The target is a bacterial glutaredoxin: MNKAIVYTSATCPYCVKAKRLLQMLNIEFEEINCDENFDEMCANLSQKYNQPCISTVPQIIINDNYVGGYDDLEHLYKTNELDRILN

The starting binder is a nanobody, numbered sequentially along its chain: QVQLVESGGALVQPGGSLRLSCAASGFDFGYSVFRWYRQAPGKEREWVAGIALTNDNTKYEDSVKGRFTISRDDARNTVYLQMNSLKPEDTAVYYCAKEEFDPDEDDIFYWGQGTQVTVSS

Structure prediction before any mutation:
Amino acid sequence: MNKAIVYTSATCPYCVKAKRLLQMLNIEFEEINCDENFDEMCANLSQKYNQPCISTVPQIIINDNYVGGYDDLEHLYKTNELDRILN
Amino acid sequence: QVQLVESGGALVQPGGSLRLSCAASGFDFGYSVFRWYRQAPGKEREWVAGIALTNDNTKYEDSVKGRFTISRDDARNTVYLQMNSLKPEDTAVYYCAKEEFDPDEDDIFYWGQGTQVTVSS
């Protein structure tokens, strides 16, 4: 089955939207709160996924593919491109 | 305009099987998210099953898990609910629904007219 990871903060409206969209699509996810280590999270994700400057939440990974933020997830959904990263 | 038309509801005996169909039109069927809901007399409409994206992407309410199977046939623009091991408590009007994501408010639901399923001796 599909697995996602969502990096979040406590007061994050776009994180709520991202989780709602994943839930509607029946995509299971692990939530990782980054309130205490935001800068470390950004640096680690930028390095791991070869991104130039991750600096926001949410950050969304699906099946070990870097998706990006909420707008990136919404774009894949609206354009019917999610199957390229789903099983 | 979105149209959903359910069919296949019938009177069946306990332990029996039934397959409901939901014919969809007026929108891009691919990547649409579909649900089955049911409403027994005097009760609120309750969620039964959902399918997103593909036939491998399904979820079920606990009381129907293992007995009901939701599926989709994209070539026929049709969603199915296969119901096995039917029980009297499954008696209800079954509704097909399309769920559309709304980032700012509750999701938008489009409903069919419903089909009656009665499980009785």

All structures and binding effects here are computed predictions, not measurements.

## Design 1: D107E

In the binder's CDR3 loop, D107 forms a salt bridge with target R20. With the starting design as the baseline, D107E lowers predicted affinity. The variant has no reliable pose to inspect, but since the charge is preserved, the bridge may depend on aspartate's shorter reach.

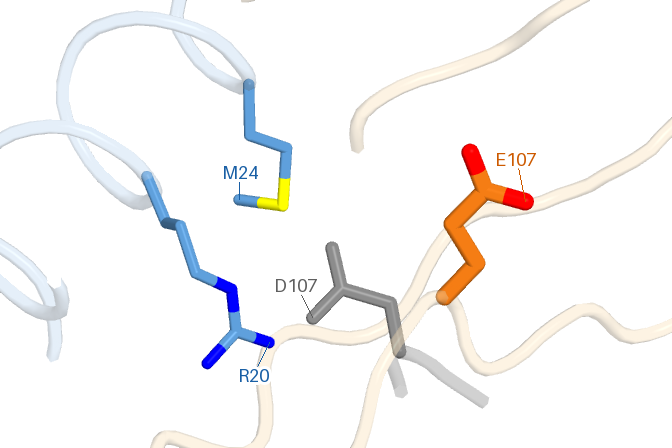
D107E beside target R20 and M24, with the old side chain gray, the new one orange and target residues blue. These views use one predicted model apiece and draw its polar contacts as dashes; the description keeps to bonds found in a majority of the models.

## Design 2: G30S

G30S adds a small polar side chain in CDR1, where glycine makes no consistent target contact. The prediction is essentially no change from the baseline. Serine finds no steady partner either, which probably explains the tie, and G30 stays.

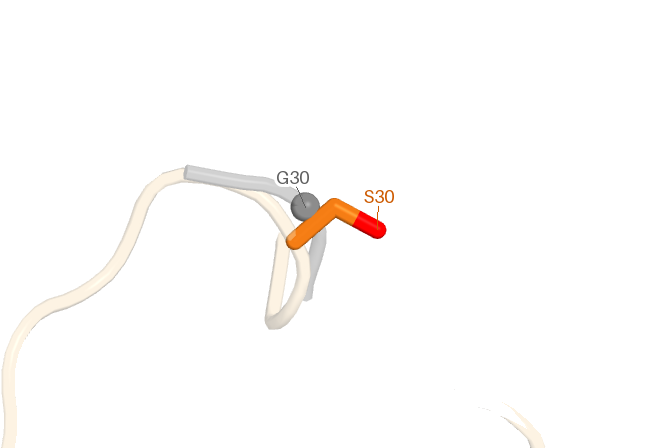
G30S, with no target residue close enough to draw.

## Design 3: K59S

K59S shortens a CDR2 lysine that rests against target N26. Predicted affinity stays about the same. Serine only grazes N26, while binder N57 gains a hydrogen bond to that residue's backbone, perhaps offsetting the loss. The baseline keeps K59.

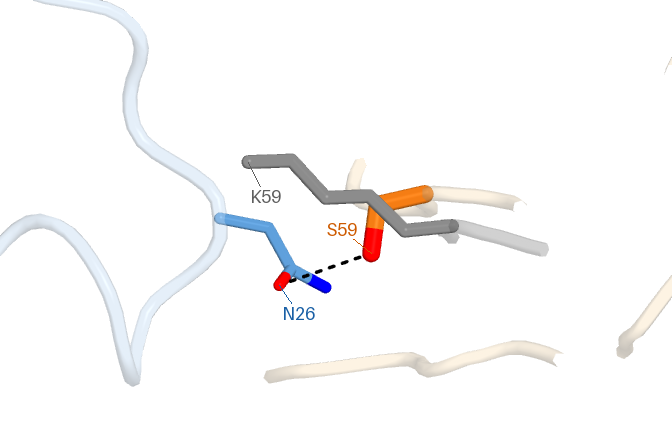
K59S beside target N26.

## Design 4: L53M and F101L

L53 in CDR2 brushes target L25 and L86, while F101 in CDR3 sits against target R20, L21, M24 and Y70. Modelled affinity following L53M and F101L turns out far lower. No convincing pose emerges. Leucine may cover that largely nonpolar patch less well than a ring does, though either substitution could be responsible.

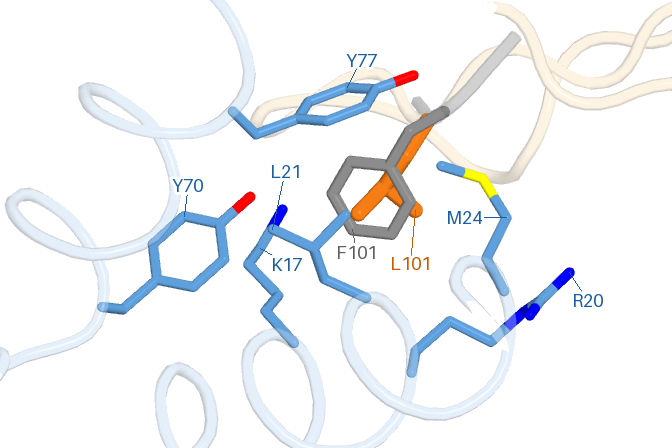
F101L among target K17, R20, L21, M24, Y70 and Y77.

## Design 5: P103L and D104M

In CDR3, the backbone of P103 hydrogen-bonds to target R20, and D104 forms a salt bridge with target K17. Relative to the baseline, P103L with D104M sharply lowers predicted affinity. The binding geometry is uncertain, but losing both proline's rigidity and a negative charge plausibly weakens the loop's hold on these basic residues.

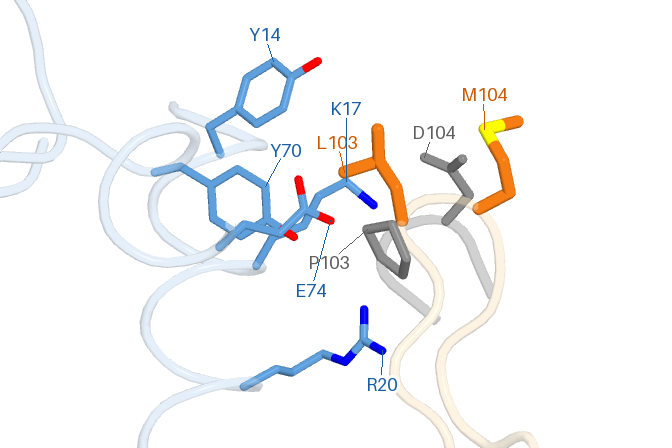
P103L and D104M near target Y14, K17, R20, Y70 and E74.

## Design 6: E99I and P103Q

E99I replaces a CDR3 glutamate lying against target M24, and P103Q replaces the proline whose backbone bonds to target R20. The pair is a predicted regression from the baseline. The binder cannot be placed reliably, so a change in CDR3 shape is only a possible explanation.

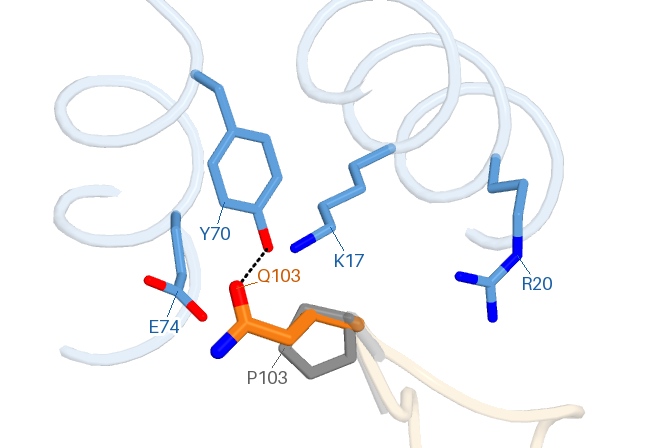
P103Q near target K17, R20, Y70 and E74.

## Design 7: G30K and N57L

G30K puts lysine at a CDR1 position with no steady contact. N57L replaces a CDR2 asparagine that hydrogen-bonds to the backbone of target L25 and, through its own backbone, to target N26. Predicted affinity for this variant goes up.

L57 gives up the L25 bond but keeps the one to N26, and settles against target N2 and N26. K30 just reaches target D83. Added packing and charge attraction could both help, and both substitutions enter the baseline.

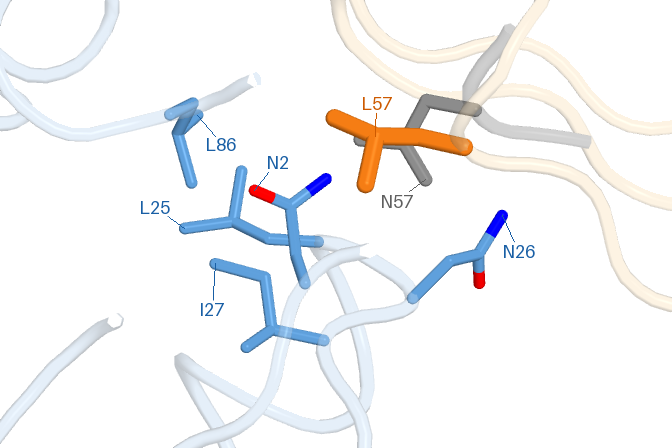
N57L among target N2, L25, N26, I27 and L86.

## Design 8: F101V and E105Y

In this baseline's CDR3, F101 contacts target R20, L21 and M24, and the E105 backbone hydrogen-bonds to R20. Computed affinity following F101V and E105Y turns out much lower. There is no trustworthy pose. Valine may underfill the ring's space, and tyrosine may disturb the loop around R20.

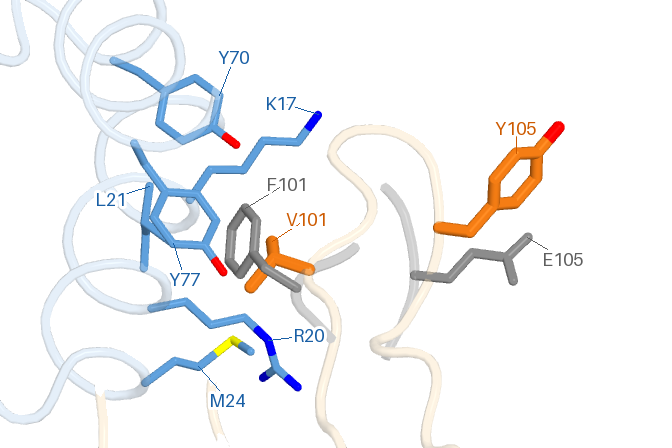
F101V and E105Y with target K17, R20, L21, M24, Y70 and Y77.

## Design 9: L57N and F101Y

L57N restores asparagine where leucine lies against target N2 and N26. F101Y adds a hydroxyl to the ring touching target R20, L21 and M24. Against the baseline, the pair lowers predicted affinity.

N57 regains its bond to the backbone of target L25. Y101 keeps the ring's contacts, adds target Y77, and hydrogen-bonds to target Y70 and the K17 backbone. These contacts do not explain the decline, although new hydrogen bonds may fail to repay the cost of pulling polar groups out of water.

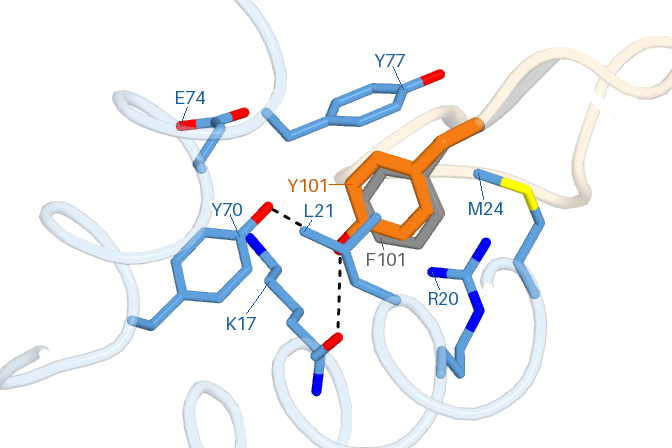
F101Y among target K17, R20, L21, M24, Y70, E74 and Y77.

## Design 10: D56S and K59N

D56S and K59N both fall in CDR2, where D56 skims target N87 and K59 leans on target N26. The result is a predicted improvement on the baseline.

S56 now hydrogen-bonds to the N87 backbone, and N59 to N26. Short, neutral polar groups seem to suit these target loops. N87 also ends the target chain, so removing a nearby negative charge may ease repulsion from its terminal carboxylate. Both substitutions carry forward, their separate contributions unknown.

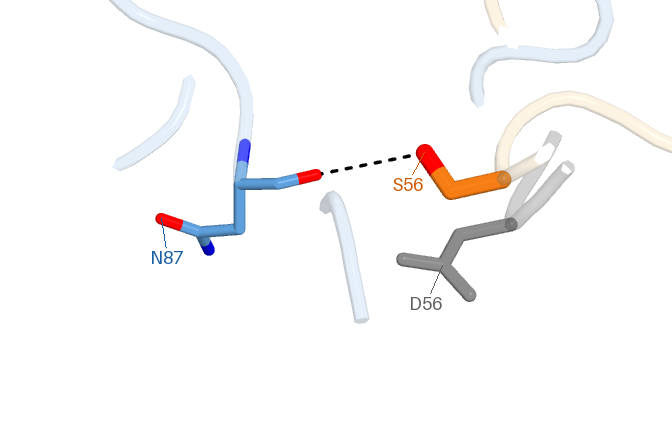
D56S beside target N87.

## Design 11: Y31F and G50Q

Y31F removes the hydroxyl from a CDR1 ring resting on target N80. G50Q enlarges a CDR2 glycine that has only glancing contact with target N26. Predicted affinity goes down steeply.

F31 still meets N80, and Q50 both presses against N26 and hydrogen-bonds to it. However, binder N59 loses its bond to N26, and binder R35 loses its bond to the backbone of target M24. Glutamine may be displacing useful partners, though an effect of Y31F cannot be excluded.

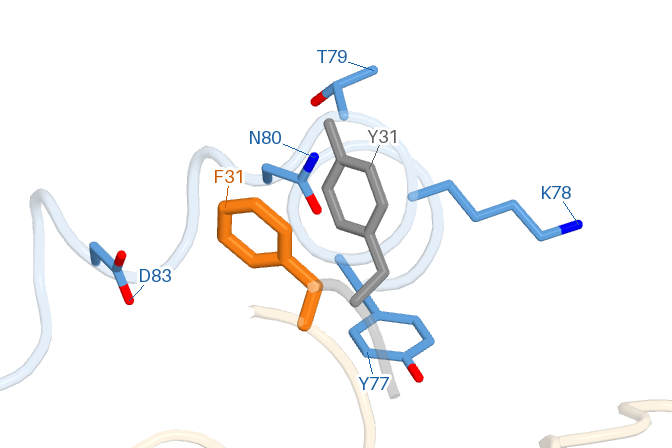
Y31F near target Y77, K78, T79, N80 and D83.

## Design 12: E99T and F101Y

Binder E99 and F101 both touch target M24, with the ring also covering target R20 and L21. Expected affinity following E99T and F101Y turns out far lower. No dependable pose shows why. Both designs containing Y101 fall behind their baselines, but each carries a second substitution, so the blame remains unsettled.

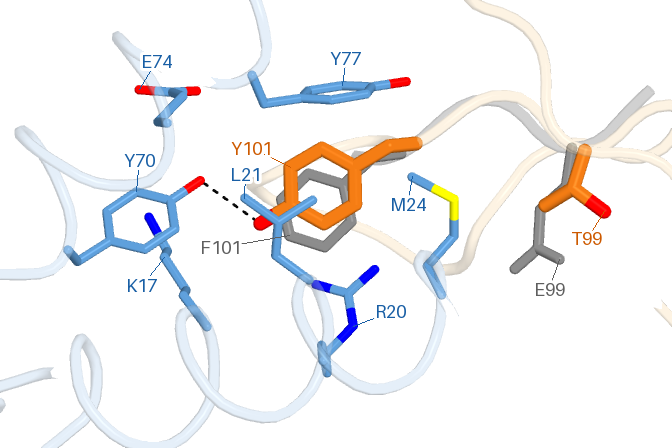
F101Y and E99T with target K17, R20, L21, M24, Y70, E74 and Y77.

## Design 13: R35S and T58N

R35 in CDR1 hydrogen-bonds to the backbone of target M24, while T58 in CDR2 lightly touches target N26. Compared with the baseline, R35S with T58N greatly lowers predicted affinity. The arrangement of the complex is unclear. Serine is probably too short to replace arginine's bond, though T58N may also contribute.

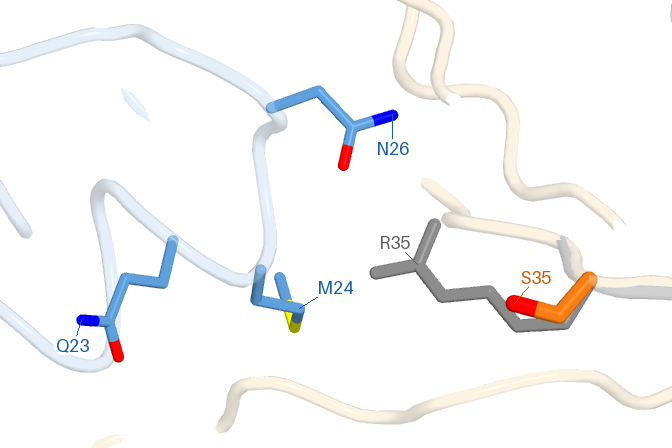
R35S near target Q23, M24 and N26, with the variant laid onto the earlier design's pose.

## Design 14: P103W

P103W puts a large aromatic residue at the CDR3 position whose backbone bonds to target R20. This is a predicted step back from the baseline.

Tryptophan lies against target Y70, E74, Y77 and K78, and its backbone bonds to target K17 instead of R20. The extra contact apparently cannot replace what proline provides, perhaps a loop shape suited to R20.

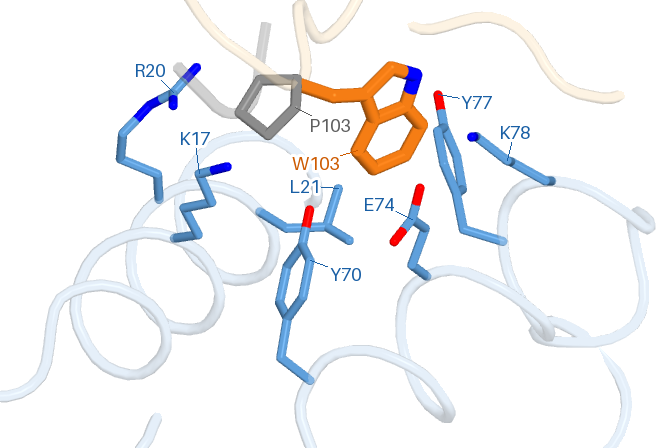
P103W among target K17, R20, L21, Y70, E74, Y77 and K78.

## Design 15: F101E and P103E

F101E and P103E add two acids to CDR3, replacing the ring on target R20, L21 and M24 and the proline bonded to R20. Predicted affinity drops a long way.

The binder adopts a different pose, with E101 against R20 alone and E103 lacking a steady partner. Even near basic target residues, negative charge seems a poor exchange for nonpolar packing and loop rigidity.

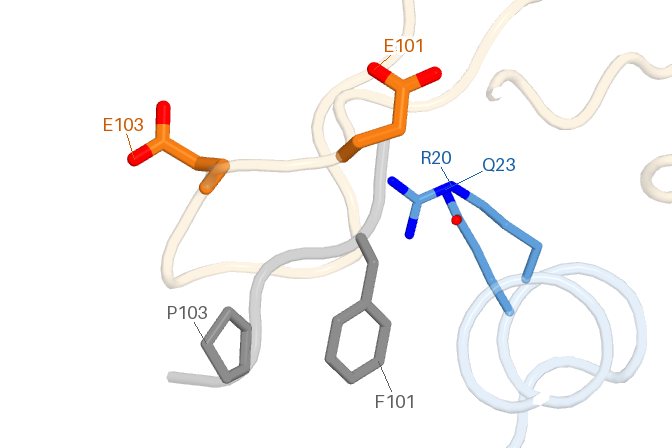
F101E and P103E near target R20 and Q23, with the old binder laid onto the new pose.

## Design 16: R35L and S56Y

Binder R35 and S56 hydrogen-bond to the target backbone at M24 and N87, respectively. Modelled affinity following R35L and S56Y turns out much lower. No pose is reliable, but leucine's side chain cannot donate a hydrogen bond, and tyrosine may be too long to reproduce serine's.

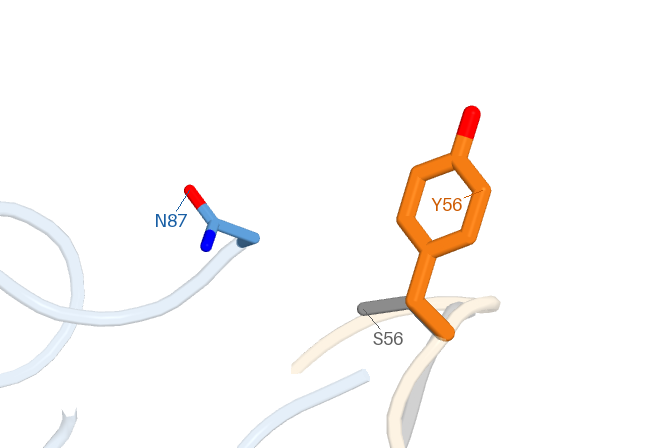
S56Y beside target N87.

## Design 17: A52Y and D102W

A52 in CDR2 nestles against target L25 and N26, and the backbone of D102 in CDR3 bonds to target R20. Set against the baseline, A52Y with D102W lowers predicted affinity substantially. The binder's placement is uncertain. Tyrosine may crowd a tight spot, or tryptophan may distort CDR3.

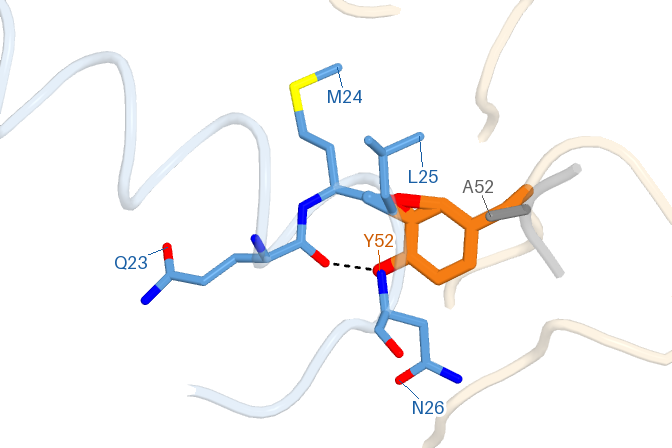
A52Y near target Q23, M24, L25 and N26.

## Design 18: A52G

A52G removes the CDR2 methyl group facing target L25 and N26. The prediction is an improvement on the baseline.

Glycine hardly touches either residue, but binder V33 gains contact with L25. Removing the methyl may let the neighboring surfaces fit more closely. This single substitution joins the baseline.

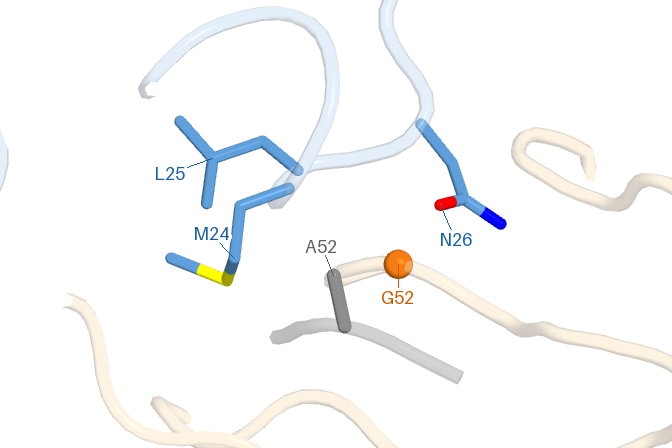
A52G beside target M24, L25 and N26.

## Design 19: F101V

F101V shrinks the CDR3 side chain that now spans target R20, L21, M24, Y70 and Y77. Predicted affinity for the variant goes down sharply.

Valine touches target M24, L25 and Y77. Binder L53 trades L25 for Y77, binder P103 gains packing against R20 and L21, and binder V33 loses both M24 and L25. With no second substitution involved, this suggests that the ring both fills its own site and keeps the surrounding interface aligned. F101 stays.

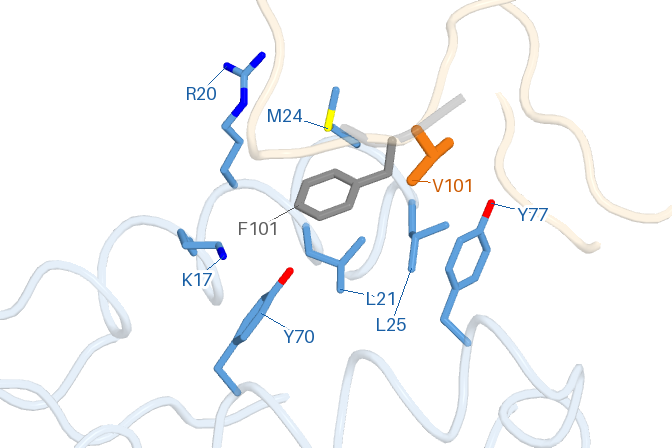
F101V among target K17, R20, L21, M24, L25, Y70 and Y77.

## What this target wants

The best design overall is design 18, which carries G30K, A52G, D56S, N57L and K59N. Its interface is confidently modelled, and its predicted binding is far better than the starting nanobody's.

Its sequence is: QVQLVESGGALVQPGGSLRLSCAASGFDFKYSVFRWYRQAPGKEREWVAGIGLTNSLTNYEDSVKGRFTISRDDARNTVYLQMNSLKPEDTAVYYCAKEEFDPDEDDIFYWGQGTQVTVSS

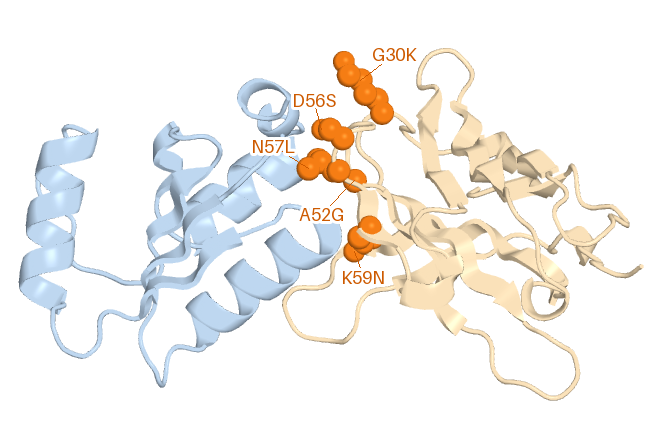
The final complex, with the target pale blue, the binder pale orange and side chains that differ from the start as orange spheres.

In CDR3, the predictions favor phenylalanine at 101, against target R20, L21, M24, Y70 and Y77. Around it, they favor a loop that offers target R20 the backbones of D102, P103 and E105, with salt bridges from D107 to R20 and from D104 to target K17. Proline is preferred to tryptophan at 103, and aspartate to glutamate at 107.

The favored design also surrounds target M24, with binder V33 and E99 against it and the long R35 side chain bonding to its backbone. Elsewhere in CDR1, Y31 rests on target N80 and K30 forms a salt bridge with target D83.

In CDR2, the predictions favor glycine at 52, leucine at 57 against target N2, N26, I27 and L86, and short, neutral hydrogen-bonding residues at 56 and 59 for target N87 and N26. The gains at binder positions 30, 56, 57 and 59 come from paired substitutions, so those individual preferences are less certain.

The predictions argue against shrinking binder F101 to valine and, on paired evidence, against replacing R35 or adding bulk at 50 and 52. Across the series, they favor preserving the fit around target R20, M24 and N26 over adding contacts at its expense.